Scientist: The target is the bacterial addiction module toxin RelE: MAFILILKPGAKKELDKLEYTDRIKAQIVLEIILEDPFSGKKLTGELPNQYSMRTWPFRIVYEIRKQQLIILILRIRHRKDAYR

The starting design is this 94-residue minibinder: EEEEDDEEMSKEDREDLIKMTIWALRRLLRYMKRKGKENSKEAKVFSKYLKKLKKKGSKISDKELKKIFKKIYNSPDLRELFKSAQKRYRIKVQ

In silico complex, binder last:
């Protein structure tokens, strides 16, 4: 019934590199996604079911796999890391 | 801190940050209520911030918004909330 949130290794690395205050913001956004995964902005693009949720100065990009009740965190992109 | 500018947050970025902050306060207050802390000084402060954010919306200053978020992330109850939430996380190498 409830979604399980899984971080891909790259997203986990990005999360662990954030300084404390930004890491807290990212953790709050992950909680928001876990409670209401469809509240993010649905992305148009190659893969269906991708969403993003923004908070200054970064965004979290994730995929909802509704049949498996999985939220897969794909990327945590900081504004200053746009070229990574 | 480095100012460099921080380029100014766009209106959308500010609105998203405000919504996130409101969500965090609601979640933190709900957690504190479950722990019997709803009448504590800290819960009253967070409740006051929540009311202020809901009334002012985008009129709140960046300085005040930073102050509110700093109070949130220094909260021991937030750290406990995250420990509880981690039981629902899985971190996989894929």
């Amino acid at each position: 019934m409830a979604f399980i949130l899984i971080l891909k290794p790259g997203a986990k690395k990005e999360l662990d590199k954030l300084e404390y205050t930004d890491r807290i913001k990212a953790q709050i956004v992950l909680e928001i996604i876990l409670e209401d995964p469809f509240s993010g902005k649905k992305l148009t693009g190659e893969l269906p079911n991708q969403y993003s949720m923004r908070t200054w100065p970064f965004r979290i990009v994730y995929e909802i796999r509704k049949q498996q009740l999985i939220i897969l965190i794909l990327r945590i992109r900081h504004r200053k890391d746009a070229y990574r | 801190e480095e100012e460099e500018d921080d380029e100014e947050m766009s209106k959308e970025d500010r609105e998203d940050l405000i919504k996130m902050t409101i969500w965090a306060l609601r979640r933190l207050l709900r957690y504190m209520k479950r722990k019997g802390k709803e009448n504590s000084k800290e819960a009253k402060v967070f409740s006051k911030y929540l009311k202020k954010l809901k009334k002012k919306g985008s009129k709140i200053s960046d300085k005040e918004l930073k102050k509110i978020f700093k109070k949130i992330y220094n909260s021991p109850d937030l750290r406990e909330l995250f420990k509880s939430a981690q039981k629902r996380y899985r971190i996989k190498v894929q």

How does it sit?

Colleague: Every structure and outcome here is predicted, and none is measured. The binder's first, third and fourth helices gather around the target helix bearing Ile24, Ile28 and Glu31. Acidic binder residues near the N-terminus meet target Arg54 and Trp56, while the binder's tail lies along the target strand around Leu5.

Scientist: Does the binder mutant E4L with R79Q lose affinity?

Colleague: No, predicted affinity is preserved. Binder position 4, in the opening loop, has no stable contact either way. In helix 4, Gln79 hydrogen-bonds to target Tyr20, which arginine only grazed, without evident benefit. The starting sequence remains our working design.

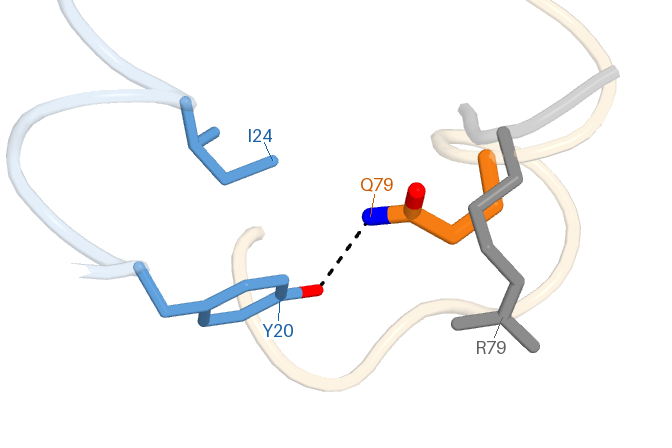
R79Q near target Tyr20 and Ile24, with the old side chain gray, the new one orange and target residues blue. Throughout, dashed lines are the polar contacts of just the one model drawn; the text counts only contacts that most of the models share.

Scientist: Is Y73F likely to hurt the interaction?

Colleague: No, it probably stays the same. Both rings, in helix 3, rest on target Thr21 and Ile24 and keep a backbone hydrogen bond to Tyr20, so the hydroxyl seems dispensable. Tyrosine stays.

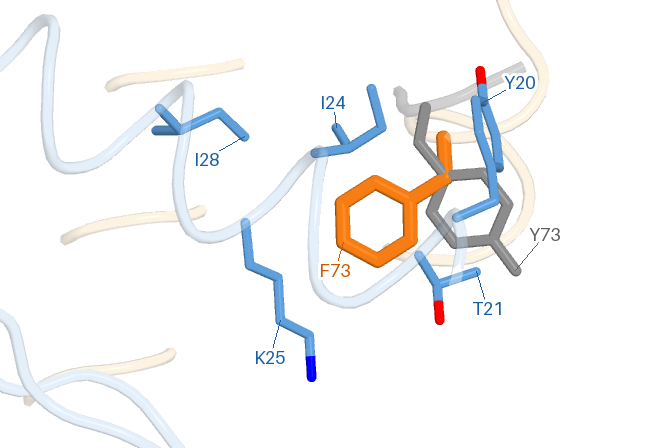
Y73F beside target Tyr20, Thr21, Ile24 and Lys25.

Scientist: Is D6A with Y89F better, worse or the same?

Colleague: The same, as modelled, so neither is kept. Binder Asp6 hardly reached the target. In the loop before the tail, Phe89 gives up tyrosine's hydrogen bond to target Glu31 but adds packing on Leu5 and Leu30, perhaps an even trade.

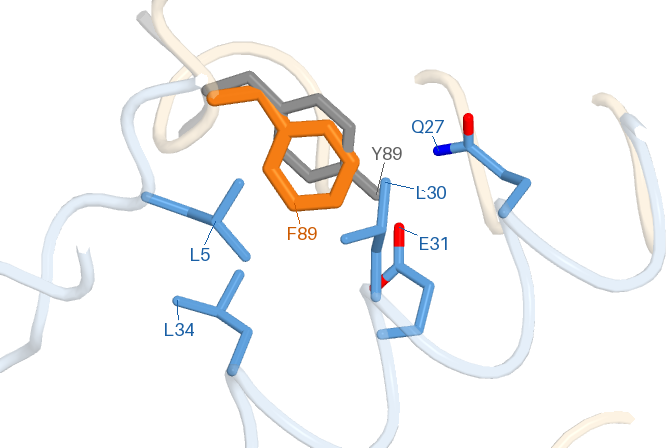
Y89F among target Leu5, Leu30, Glu31 and Leu34.

Scientist: Does R90L with K92A improve binding?

Colleague: No, predicted binding is neither better nor worse. Both tail positions gain backbone hydrogen bonds to target Leu7, but binder Tyr89 and Val93 lose packing, which may offset that. Neither is adopted.

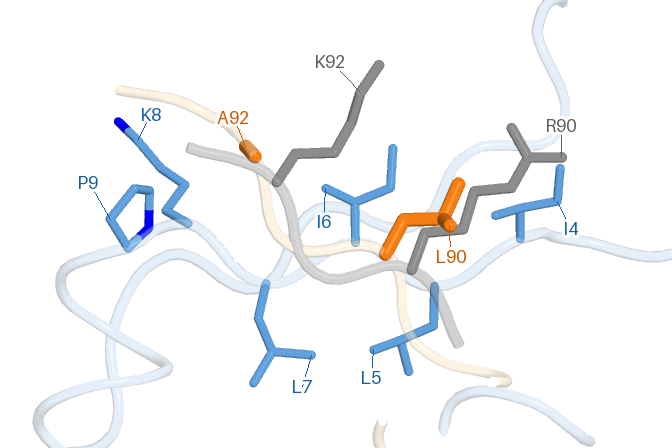
R90L and K92A along target Ile4 through Pro9.

Scientist: Does Y89G with K92I retain, exceed or fall short of the working design's binding?

Colleague: It exceeds it by a large predicted margin and becomes the working design. Lys92 only skimmed the target strand. Ile92 packs against target Ile4 and forms backbone hydrogen bonds with Leu5 and Leu7. Gly89 surrenders tyrosine's contacts with target Glu31 and Leu34, and binder Arg90 now reaches Leu34 and the Phe3 backbone. Flexible glycine may let the tail settle while β-branched isoleucine favors strand pairing, but their contributions can't be separated.

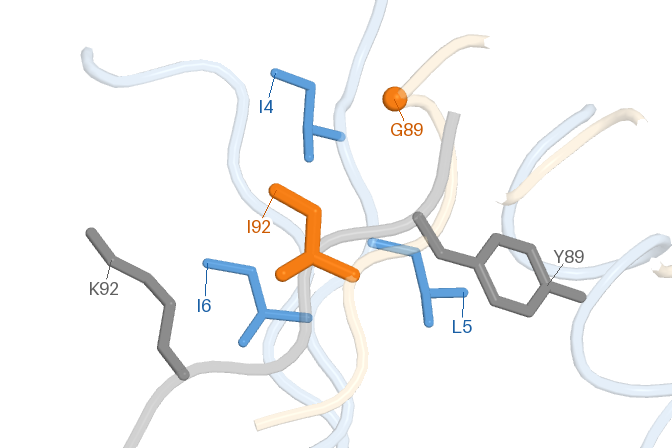
K92I and Y89G by target Ile4, Leu5 and Ile6, with the old binder overlaid on the new pose.

Scientist: Does Y73R lose affinity?

Colleague: No, it gains predicted affinity, and we carry it forward. Arginine's long chain preserves the packing on target Tyr20, Thr21 and Ile24, and a hydrogen bond to Thr21 replaces the backbone bond to Tyr20. Binder Phe69 also reaches Thr21. This partly polar patch may suit a flexible hydrogen-bond donor better than either ring.

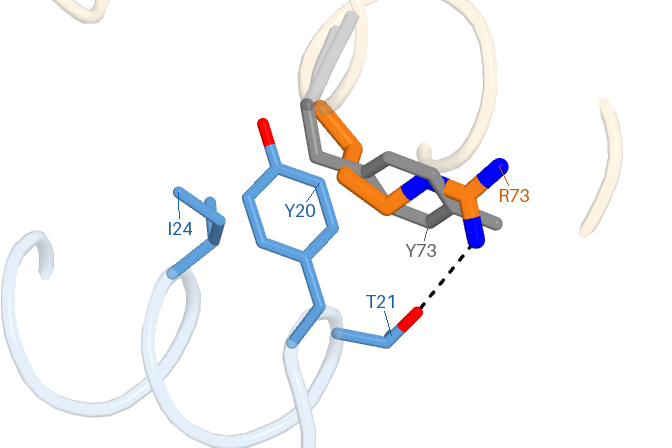
Y73R against target Tyr20, Thr21 and Ile24.

Scientist: Is I91G likely to hurt?

Colleague: Yes, it likely does, so isoleucine stays. This strand residue packed against target Leu5 and Leu34. Glycine offers only a backbone bond to Leu5, and binder Arg90 and Ile92 both lose contacts, suggesting the side chain anchors the tail.

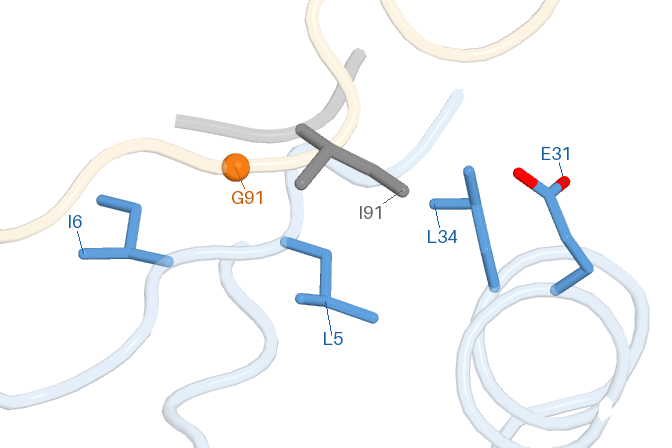
I91G near target Leu5 and Leu34.

Scientist: How does F82M with I91L compare?

Colleague: Worse, by prediction, and it is dropped. In helix 4, Met82 keeps the ring's contacts with target Gln27, Ile28 and Glu31 but misses Ile24. Leu91 holds target Leu5 but not Leu34. Either loss could matter.

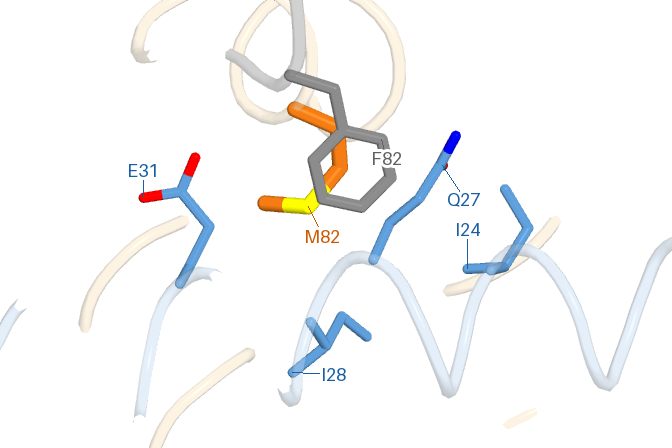
F82M facing target Ile24, Gln27, Ile28 and Glu31.

Scientist: Is I91L alone an improvement?

Colleague: No, computed binding is about level, and Ile91 stays. Leucine again touches only target Leu5, which apparently suffices. That points to F82M as the likelier cause of the pair's decline.

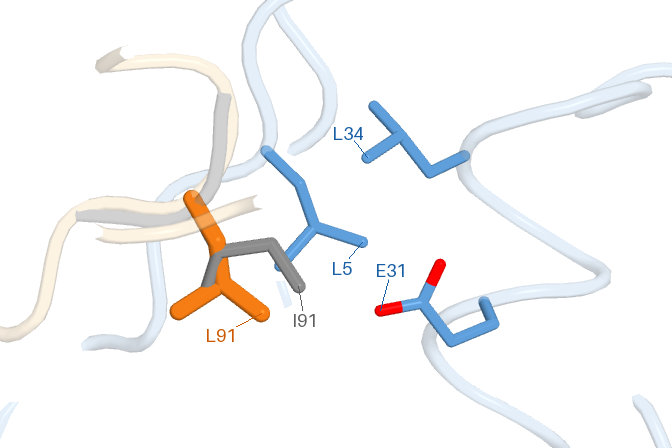
I91L near target Leu5 and Leu34.

Scientist: Does W23Q retain, exceed or fall short of the working design's binding?

Colleague: It retains it in the model, and isn't adopted. In helix 1, tryptophan covered target Ile28, Glu31, Ile32 and Glu35, whereas glutamine reaches only Ile32. Binder Arg27 joins it there, but the contacts don't fully explain the tolerance.

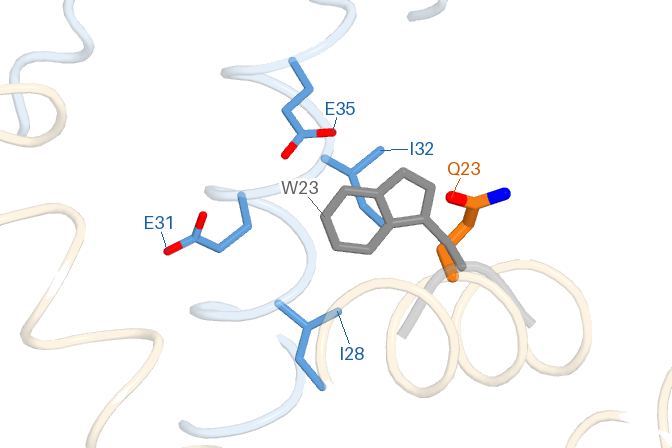
W23Q beside target Ile28, Glu31, Ile32 and Glu35.

Scientist: Does E12D lose affinity?

Colleague: No, affinity is expected to hold, and Glu12 stays. The shorter acid in helix 1 loses the salt bridge to target Arg54, as does binder Asp13. Those bridges may contribute little.

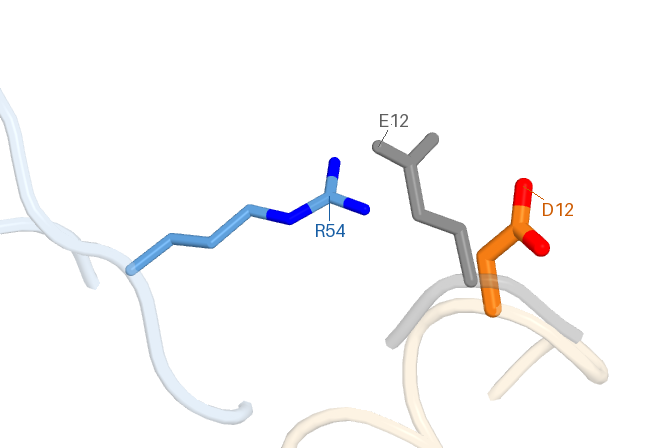
E12D near target Arg54.

Scientist: Would M9L hurt?

Colleague: No, the modelled interaction is about unchanged. Both hydrophobic side chains lean on target Trp56 from the opening loop. We keep methionine.

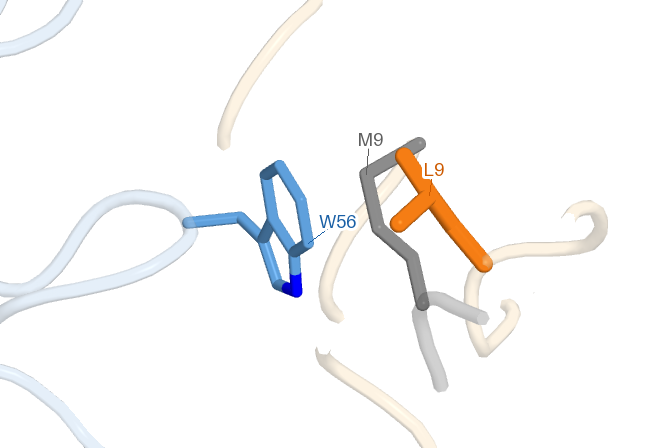
M9L against target Trp56.

Scientist: Is R79Y better, worse or the same?

Colleague: Predicted to be the same, so it is set aside. Arginine brushed target Tyr20, and tyrosine makes no lasting contact. As with glutamine, this position looks peripheral.

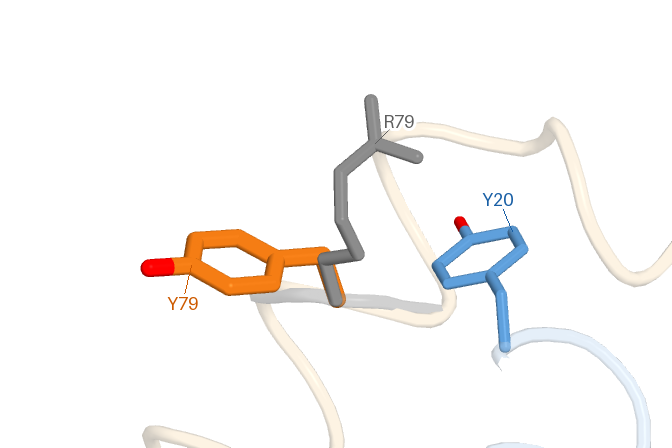
R79Y near target Tyr20.

Scientist: Does F82I improve binding?

Colleague: No, it is a predicted regression. Isoleucine keeps target Ile24 and Gln27 but loses Ile28 and Glu31. Like methionine, it covers only part of the patch, so the ring's breadth seems important. Phe82 stays.

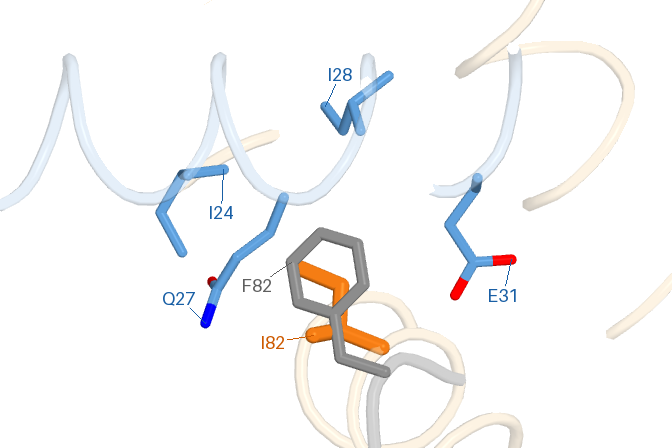
F82I facing target Ile24, Gln27, Ile28 and Glu31.

Scientist: Does R30S with R90K match, exceed or fall short of the working design?

Colleague: Its computed binding falls short, and both arginines stay. In helix 1, Ser30 loses the salt bridge to target Glu35. Lys90 keeps the backbone pairing with target Leu5 but loses the Phe3 hydrogen bond and Leu34 packing. We can't tell which mutation is responsible.

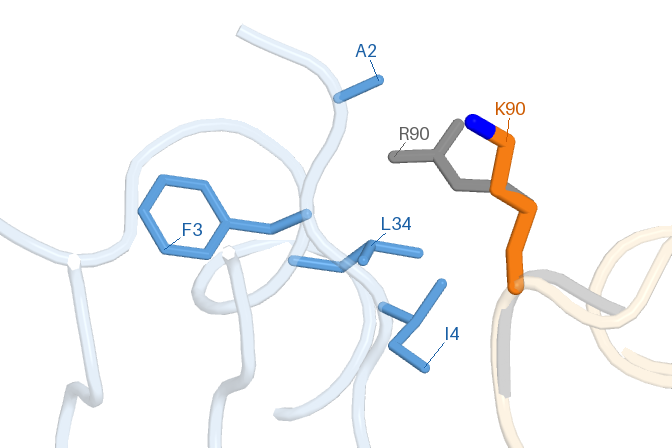
R90K near target Ala2, Phe3, Ile4 and Leu34.

Scientist: Does D13V with F82H lose affinity?

Colleague: Yes, predicted affinity drops, so neither is kept. In helix 1, Val13 still touches target Trp56 but loses the bridges to target Arg54 and Arg79. Binder Asp16 loses its bridge too. The more polar His82 hydrogen-bonds to target Glu31 but misses Ile24. That fits the other replacements at 82, though valine may share the blame.

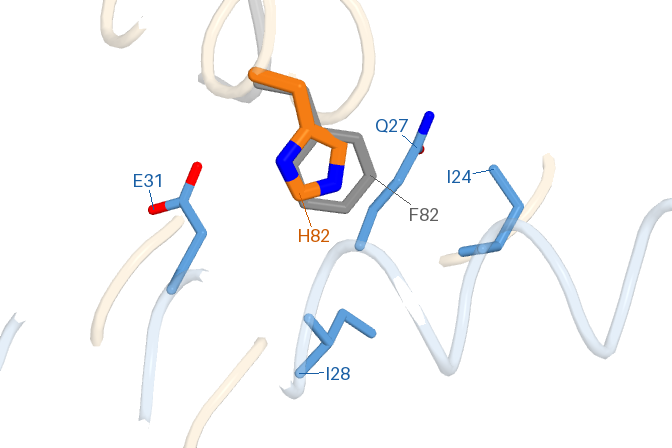
F82H facing target Ile24, Gln27, Ile28 and Glu31.

Scientist: Is D6Q likely to hurt?

Colleague: No, binding probably stays the same. Neither residue engages the target steadily from this loop, and Asp6 remains.

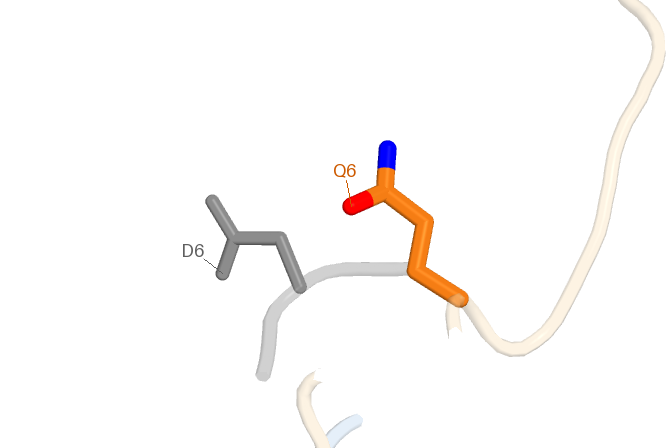
D6Q with the old binder overlaid on the new pose and no target residue close enough to draw.

Scientist: Is D13N better, worse or the same?

Colleague: Better, in the prediction, and it joins the working design. Asparagine keeps the packing on target Trp56 while giving up the bridges to target Arg54 and Arg79. Binder Glu12 takes over the Arg79 bridge, Asp16 hydrogen-bonds to the target's Trp56 backbone, and Met20 gains target Thr55. A neutral but polar residue may relieve crowding among the binder's acids and let them settle.

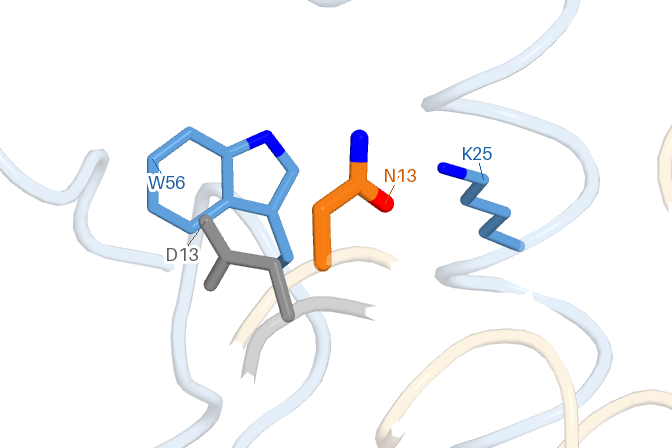
D13N near target Lys25 and Trp56, with the old binder overlaid on the new pose.

Scientist: Which design is best overall?

Colleague: The one carrying D13N, Y73R, Y89G and K92I. It is predicted to bind far better than the start, with a confidently modelled interface. Its sequence is: EEEEDDEEMSKENREDLIKMTIWALRRLLRYMKRKGKENSKEAKVFSKYLKKLKKKGSKISDKELKKIFKKIRNSPDLRELFKSAQKRGRIIVQ

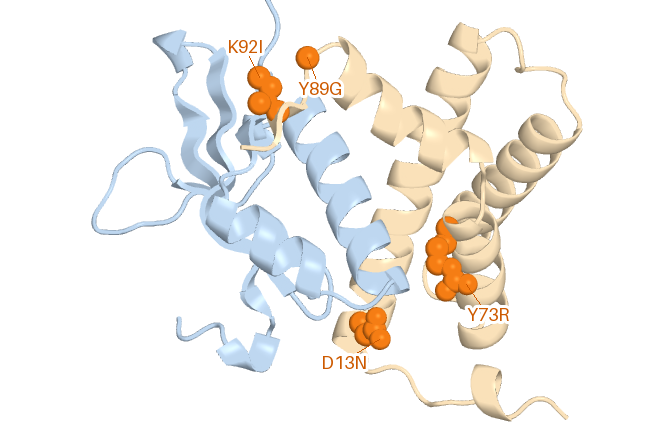
The final complex, with the target pale blue, the binder pale orange and mutated side chains as orange spheres.

Scientist: What does this target want from a binder?

Colleague: The predictions favor a tail paired with the target's strand at Leu5 and Leu7, with Gly89 and Ile92 together and isoleucine or leucine at binder position 91. On the target helix around Ile28, they favor binder Phe82 for broad hydrophobic coverage and Arg73 for packing plus a hydrogen bond to target Thr21. Near target Arg54 and Trp56, they favor neutral Asn13 between the binder's acidic Glu12 and Asp16.

Avoid glycine at 91, replacing Phe82 with smaller or more polar residues, and changing Arg30 and Arg90 together. Binder positions 4, 6, 9, 23 and 79 tolerate the mutations tried, with no predicted gain.